The starting design was a 63-residue minibinder of three helices, set against a 4Fe-4S cluster-binding domain-containing protein from Haloferula.

Target: MSSPLRYAAHTVGTLEVPDEIALIFTISGCPLSCPGCHSADLRDADRGRILNAPSFQSLLERYAGLASCVCFLGGEWQADELIDRLRTARRHGYRTCLYTGSTQVDDAIAVHLDFLKLGPYIAALGGLDNPQTNQRFLDLRTGEDLTHRFQNVAERLRAAA

Starting binder: SRDEEMEEELDEILEEYREKGESKFELLRKLVEAVNSFTNEYDEERNYEQRERAKEIVERKER

Here is the predicted structure of the unmutated complex.
Amino acid sequence: MSSPLRYAAHTVGTLEVPDEIALIFTISGCPLSCPGCHSADLRDADRGRILNAPSFQSLLERYAGLASCVCFLGGEWQADELIDRLRTARRHGYRTCLYTGSTQVDDAIAVHLDFLKLGPYIAALGGLDNPQTNQRFLDLRTGEDLTHRFQNVAERLRAAA
Amino acid sequence: SRDEEMEEELDEILEEYREKGESKFELLRKLVEAVNSFTNEYDEERNYEQRERAKEIVERKER
Repeated sequence: MSSPLRYAAHTVGTLEVPDEIALIFTISGCPLSCPGCHSADLRDADRGRILNAPSFQSLLERYAGLASCVCFLGGEWQADELIDRLRTARRHGYRTCLYTGSTQVDDAIAVHLDFLKLGPYIAALGGLDNPQTNQRFLDLRTGEDLTHRFQNVAERLRAAA
Repeated sequence: SRDEEMEEELDEILEEYREKGESKFELLRKLVEAVNSFTNEYDEERNYEQRERAKEIVERKER
């Protein structure tokens, strides 16, 4: 039996997935055997609440018609559980997104994703909003690299007003 | 915890919406404002972006 997915929090955001209102889950339990990828807040495998199928479905129903995309921050280390949640989200009409610190993701997971953020956070290169970022945000439906959509957002929104 | 407080406020906003029947945009605005009030990143630029994106997305969909 696979270990359960655990999450620290769910939240709602409009900046994590372009053109989407995202229901965002911060997944805890990053394995200690992952060299160079540390987060003190997420290393404890027992941290967080269990995101089992019934609990996840209840949240999807609560945000139905409001949120349009489910976005997992992490969780690929529990692939079977993550895949089940991604399939459930799609059955409920949500697009799906994964943010990973890895430079690639298993195809078994990727086939259930509409969007994918790749790459570790490197402070000198910054996140997706930094033009020099090593991170990439991909639309897997089209193959398009959407990383540019994260840059100069406030300036573009003010100009369009 | 701060995360749990945020989730509780989000839940309360959703419950109130279900009872009162407010518009979807008003609900999203309240949710985004609650999230903004709980972030440790007190970045007015980011908060502005989040609010304007929410408005744009809802208006596009509710035509």

Helix 1 lay along the target's strand from Ala9 to Thr11 and reached its Arg62 and Tyr63. Helix 2 covered the target's Ile21 and Leu66. Helix 3 ran between the target's Thr14–Leu15 loop and a helix bearing Val153, Ala154 and Leu157. All structures and outcomes here were computed, and none was measured. Each step altered the best binder so far, called the reference.

## Step 1: positions 18 and 60

Glycine went in place of Arg18, which hydrogen-bonded to the backbone of the target's Arg62, and glutamine in place of Arg60, which grazed its Asp19. The variant's predicted affinity was far below the reference's. No reliable pose emerged. Glycine removes the bonding side chain and loosens helices, so it was a plausible cause.

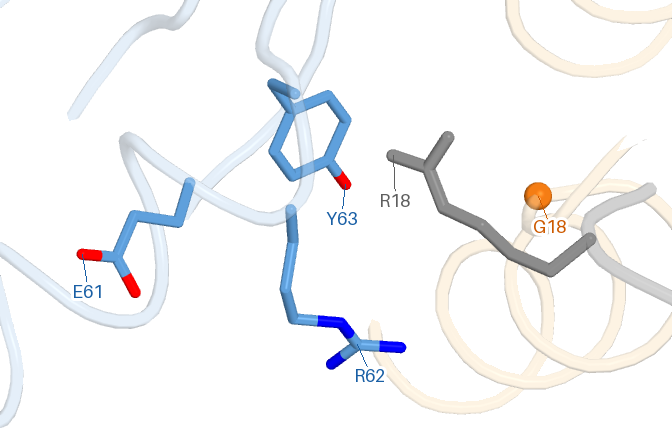
Glycine in place of Arg18 near the target's Glu61, Arg62 and Tyr63, with the old side chain gray, the new residue orange and the target blue. The close-ups each come from a single predicted structure, whose polar contacts are dashed; the text follows the consensus of the predictions, so the two can differ.

## Step 2: positions 34 and 39

Valine went in place of Ala34 in helix 2, and serine in place of Thr39 in a loop. Neither original touched the target consistently. The model had the target held about equally tightly. The new residues also made no steady contact, which probably explained the indifference.

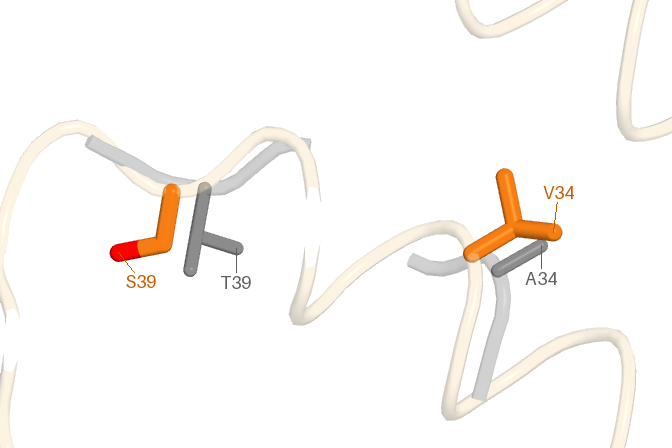
Valine in place of Ala34 and serine in place of Thr39, with no target residue near enough to draw.

## Step 3: positions 7 and 18

Threonine went in place of Glu7, and valine in place of Arg18 with its backbone bond. Glu7 lay against the target's His10, hydrogen-bonded to its backbone and formed a salt bridge with the target's Arg49. The pair made the binder much less potent in the prediction, with no dependable placement. Both replacements are short and branched, and probably could not reach the old partners.

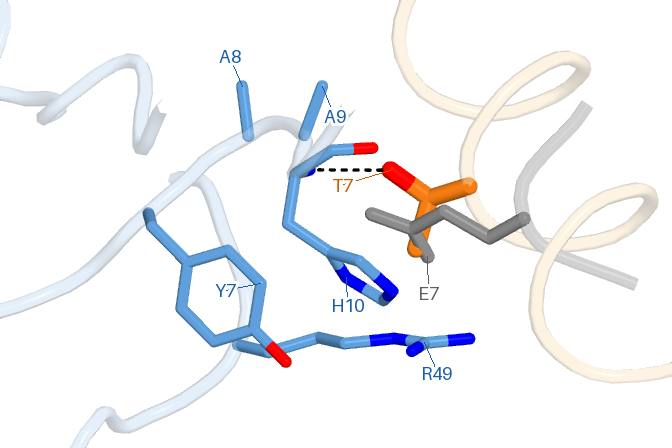
Threonine in place of Glu7, by the target's Tyr7 to His10 and Arg49.

## Step 4: positions 7 and 46

Valine went in place of Glu7, the partner of the target's His10 and Arg49. Methionine went in place of Arg46, which rested on the target's Leu15 and paired with its Glu16. The variant came out far behind in the calculation, its position uncertain. Neither new side chain can form a salt bridge, a likely reason.

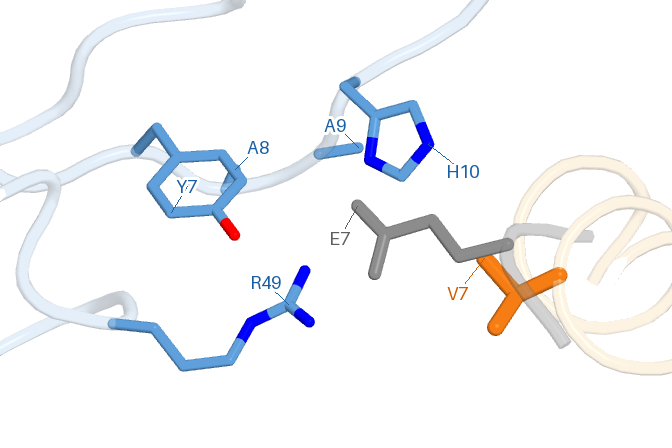
Valine in place of Glu7, overlaid on the earlier pose near the target's His10 and Arg49.

## Step 5: positions 7 and 57

Serine went in place of the salt-bridging Glu7, and arginine in place of Ile57, which sat against the target's Asp19 and Ile21. Modelled affinity stood far below the reference's, with no trustworthy complex. Serine lacks glutamate's reach and charge, and arginine may have fitted poorly into a compact nonpolar contact.

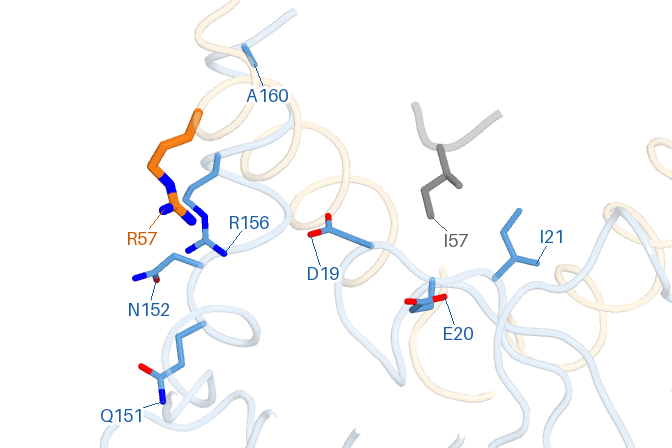
Arginine in place of Ile57, overlaid on the earlier pose near the target's Asp19, Glu20 and Ile21.

## Step 6: positions 57 and 60

Glutamate went in place of Ile57, and tyrosine in place of Arg60; both originals met the target's Asp19, the arginine only lightly. Predicted affinity fell steeply, and the binder found no clear position. Adding an acid and removing a base beside the target's Asp19 and Glu20 probably created repulsion.

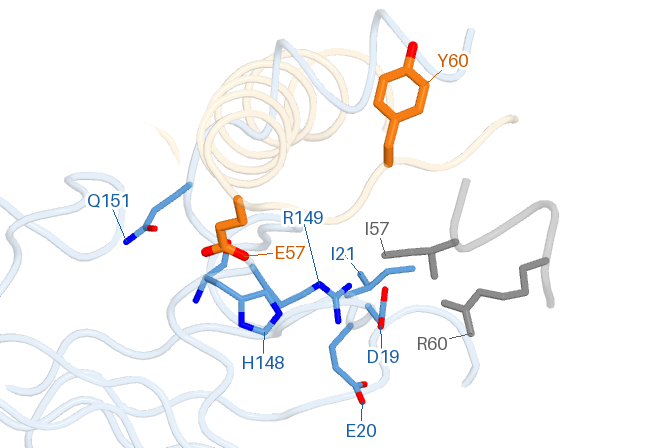
Glutamate in place of Ile57 and tyrosine in place of Arg60, overlaid on the earlier pose near the target's Asp19, Glu20 and Ile21.

## Step 7: positions 35 and 60

Isoleucine went in place of Val35, which brushed the target's Thr11 and Val12, and tryptophan in place of Arg60, at the edge of its Asp19. Computed affinity appeared much lower than the reference's, without a convincing pose. Such faint contacts did not explain it, though added bulk or the lost charge might have mattered.

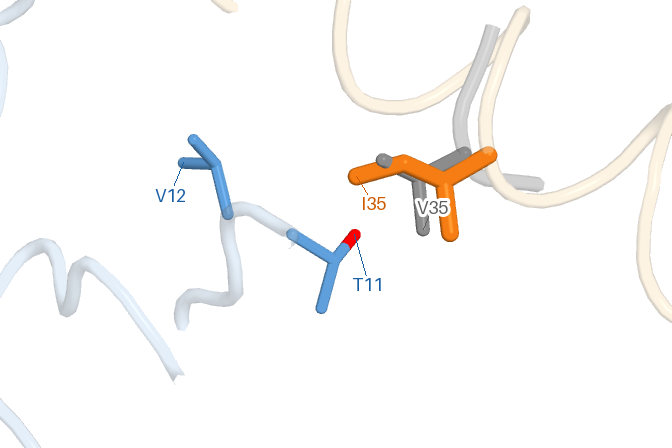
Isoleucine in place of Val35, beside the target's Thr11 and Val12.

## Step 8: positions 24 and 57

Glycine went in place of Lys24, which hydrogen-bonded to the backbone of the target's Gly65 and leaned on its Leu66. Methionine went in place of Ile57, the contact with its Asp19 and Ile21. The target was expected to be held far more weakly, and the arrangement was unresolved. Glycine could keep neither side-chain interaction, while methionine's share of the loss was unknown.

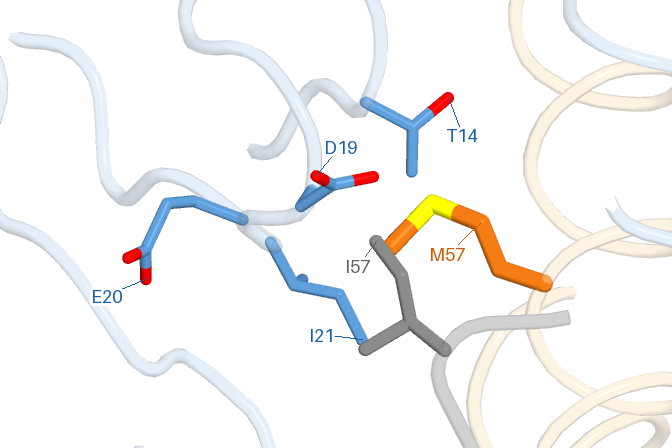
Methionine in place of Ile57, by the target's Thr14, Asp19, Glu20 and Ile21.

## Step 9: positions 10 and 49

Methionine went in place of Leu10, which skimmed the target's His10, Thr11 and Tyr63. Leucine went in place of Glu49, which lay on its Leu15, Val153, Ala154 and Leu157. Together they made the binder more potent in the model, and this became the reference.

The binder's Met10 settled onto the target's Thr11 and Val12, while Leu49 kept the same partners except Leu157. Flexible methionine probably reached farther, and leucine spared the cost of stripping water from a charge on a greasy patch. Either could have supplied the gain.

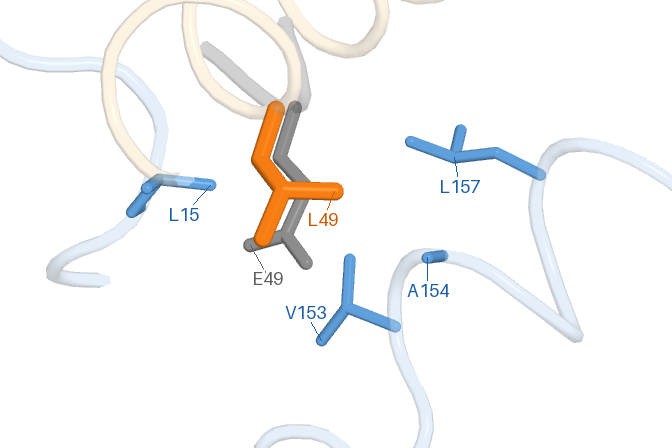
Leucine in place of Glu49, among the target's Leu15, Val153, Ala154 and Leu157.

## Step 10: positions 53 and 61

Leucine went in place of Arg53, which now touched the target's Thr14, and arginine in place of Lys61, which sat near the like charge of its Arg95. The variant came out ahead in the prediction, and both mutations were kept.

Leu53 contacted the target's Thr14, Leu15, Val153 and Leu157. Arg61 remained near Arg95, but formed a salt bridge with the target's Glu20 and hydrogen bonds to its Ser68 and Asp19 backbone. The binder's Glu56 also paired with the target's Arg156, while Leu49 lost touch with Leu15. Fuller nonpolar coverage and arginine's broad hydrogen-bonding group were both plausible contributors.

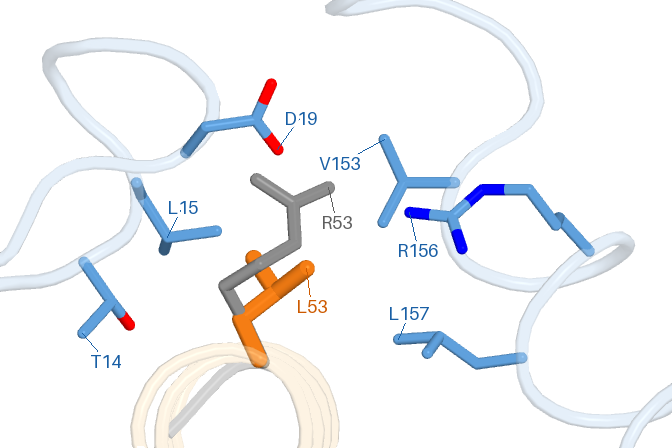
Leucine in place of Arg53, among the target's Thr14, Leu15, Val153, Arg156 and Leu157.

## Step 11: positions 45 and 50

Aspartate went in place of Glu45, which just reached the target's Ala154. Leucine went in place of Gln50, which lay on the target's Leu15 and hydrogen-bonded with its Thr14, backbone included. Expected affinity stood far below the reference's, with no settled pose. Leucine's side chain cannot hydrogen-bond, which may have left the target's loop unsatisfied.

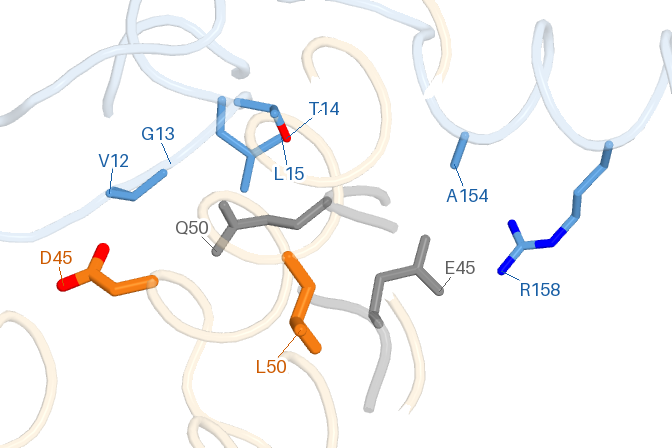
Leucine in place of Gln50 and aspartate in place of Glu45, overlaid on the earlier pose near the target's Thr14, Leu15, Ala154 and Arg158.

## Step 12: positions 3 and 46

Glutamate went in place of Asp3, which touched the target's Ala9, and leucine in place of Arg46, the partner of its Leu15 and Glu16. Computed affinity dropped sharply, and placement became unreliable. As in step 4, the salt bridge to Glu16 was no longer possible, making position 46 the likelier cause.

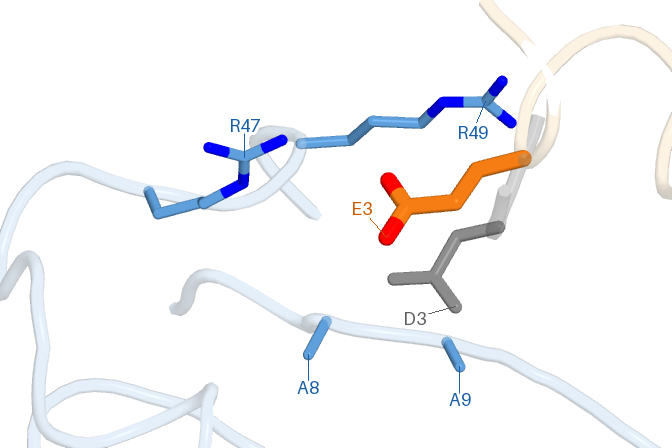
Glutamate in place of Asp3, near the target's Ala8, Ala9, Arg47 and Arg49.

## Step 13: positions 45 and 49

Tryptophan went in place of Glu45, marginally touching the target's Ala154, and valine in place of Leu49, which covered its Val153 and Ala154. Predicted affinity looked much lower, with no credible complex. Valine may have been too short for the patch, or tryptophan too large for its edge.

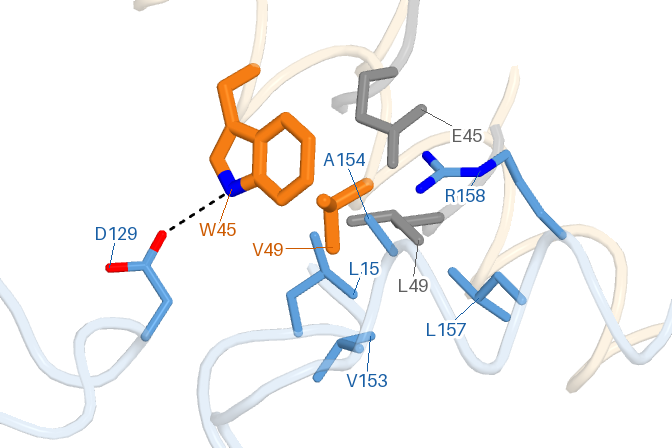
Valine in place of Leu49 and tryptophan in place of Glu45, near the target's Leu15, Val153, Ala154 and Arg158.

## Step 14: positions 3 and 48

Glutamate again went in place of Asp3 on the target's Ala9, this time with phenylalanine in place of Tyr48, which grazed its Arg158. The target was predicted to be held about as tightly, and the reference stayed.

Glu3 kept the Ala9 contact, Phe48 lay against the target's Leu157 and Arg158, and the binder's Leu49 regained Leu15, all without clear benefit. The tolerance of Glu3 pointed further toward Leu46 as the trouble in step 12.

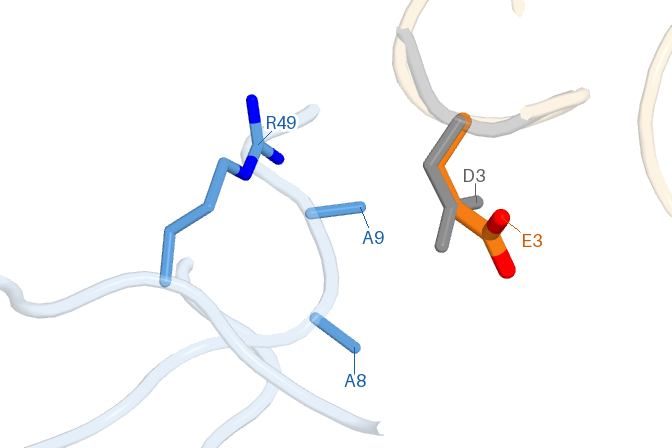
Glutamate in place of Asp3, beside the target's Ala8, Ala9 and Arg49.

## Step 15: positions 18 and 57

Tyrosine went in place of Arg18, by now only brushing the target's Arg62. Asparagine went in place of Ile57, nestled among its Thr14, Asp19, Glu20 and Ile21. The modelled binder was far less potent and could not be placed with confidence. Polar asparagine probably sacrificed isoleucine's packing, though every variant lacking Arg18 had also fared badly.

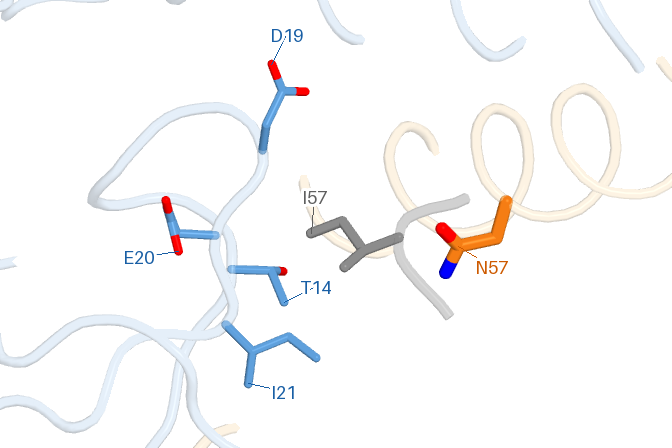
Asparagine in place of Ile57, overlaid on the earlier pose near the target's Thr14, Asp19, Glu20 and Ile21.

## Step 16: positions 3 and 50

Phenylalanine went in place of Asp3 on the target's Ala9, and glutamate in place of Gln50, which gripped its Thr14–Leu15 loop. The variant finished far behind in the calculation, lacking a firm pose. A bulky ring near the target's Arg49 or a new charge at the loop could have been responsible.

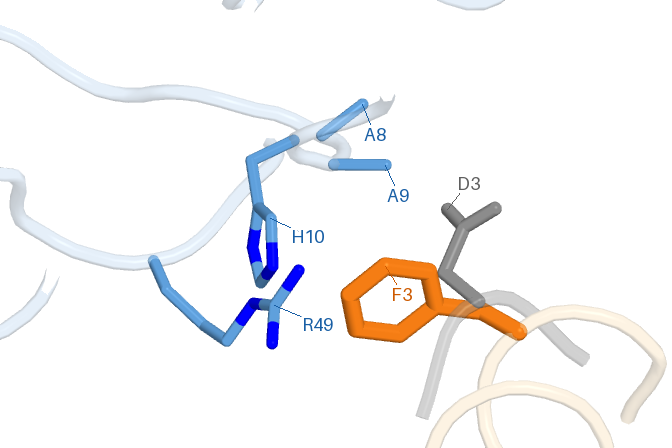
Phenylalanine in place of Asp3, overlaid on the earlier pose near the target's Ala8, Ala9, His10 and Arg49.

## Step 17: positions 6 and 52

Threonine went in place of Met6, which rested on the target's Thr11, and glutamine in place of Glu52, which rested on its Leu157. Predicted affinity stood well below the reference's, and the binding position was doubtful. Glutamine preserves glutamate's shape, so the shorter, less helix-friendly threonine seemed likelier to blame.

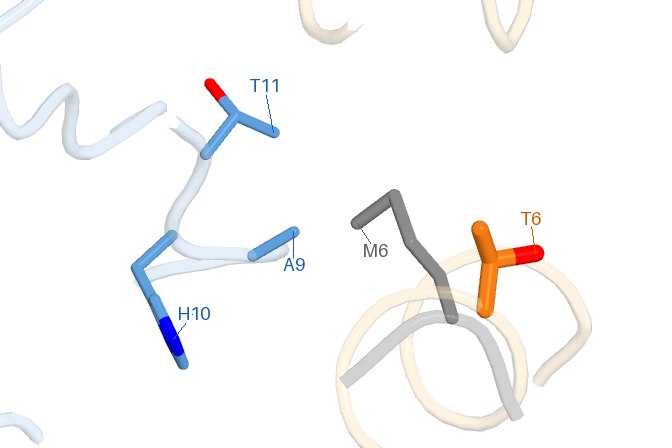
Threonine in place of Met6, overlaid on the earlier pose near the target's Ala9, His10 and Thr11.

## Step 18: positions 50 and 51

Glutamate went in place of Gln50 at the target's Thr14–Leu15 loop, and isoleucine in place of Arg51, which had no consistent target contact. Computed affinity increased, and both mutations were kept.

Glu50 preserved the hydrogen bonds and packing despite sitting near the target's Glu16. Ile51 made no steady contact, and the binder's Lys24 regained the target's Leu66. These contacts did not readily explain the gain. The result suggested that Phe3 had hurt step 16, unless Ile51 was compensating for Glu50.

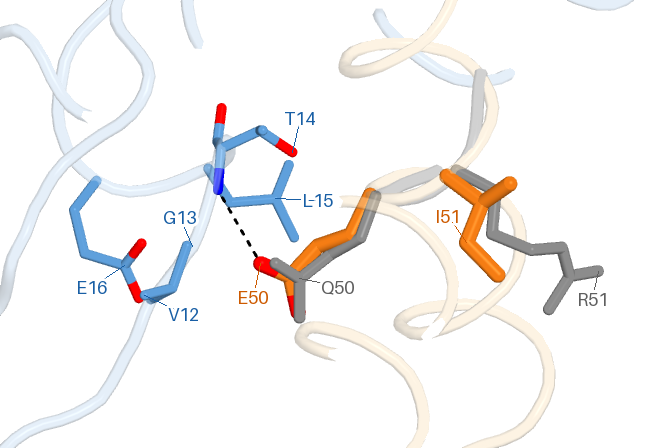
Glutamate in place of Gln50 and isoleucine in place of Arg51, by the target's Val12 to Glu16.

## The resulting design

Step 18 gave the best binder, carrying Met10, Leu49, Glu50, Ile51, Leu53 and Arg61. Its interface was confidently modelled, and its predicted binding was far better than at the start.

Final binder: SRDEEMEEEMDEILEEYREKGESKFELLRKLVEAVNSFTNEYDEERNYLEIELAKEIVERRER

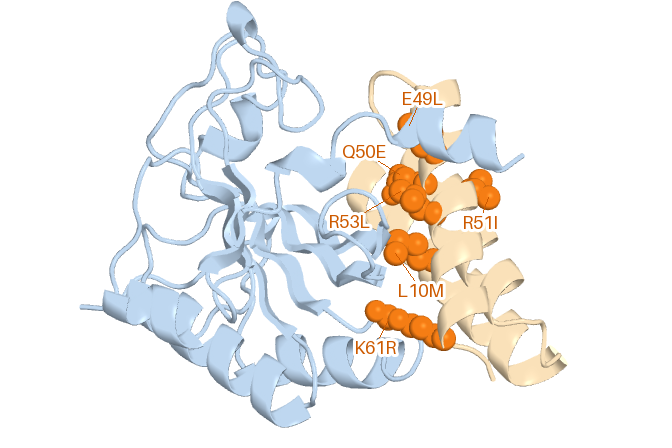
The final complex, with the target pale blue, the binder pale orange and the changed side chains as orange spheres.

Mutations came in pairs, so individual preferences remained inferences. The predictions favored nonpolar binder side chains on the target's greasy surfaces: leucines at 49 and 53 over Leu15, Val153, Ala154 and Leu157, methionines at 6 and 10 on Thr11, and isoleucine at 57 against Ile21.

Around these, they favored long polar side chains. The binder's Glu7 paired with the target's Arg49, Arg46 with Glu16, Arg60 with Asp19 and Arg61 with Glu20. The binder's Arg18, Lys24 and a glutamate or glutamine at 50 hydrogen-bonded to the target's backbone.

The changes to avoid, by these predictions, were glycine at helical contacts, short or nonpolar replacements for those polar anchors, charged or polar residues at binder position 57, and large aromatics at 3, 45 or 60.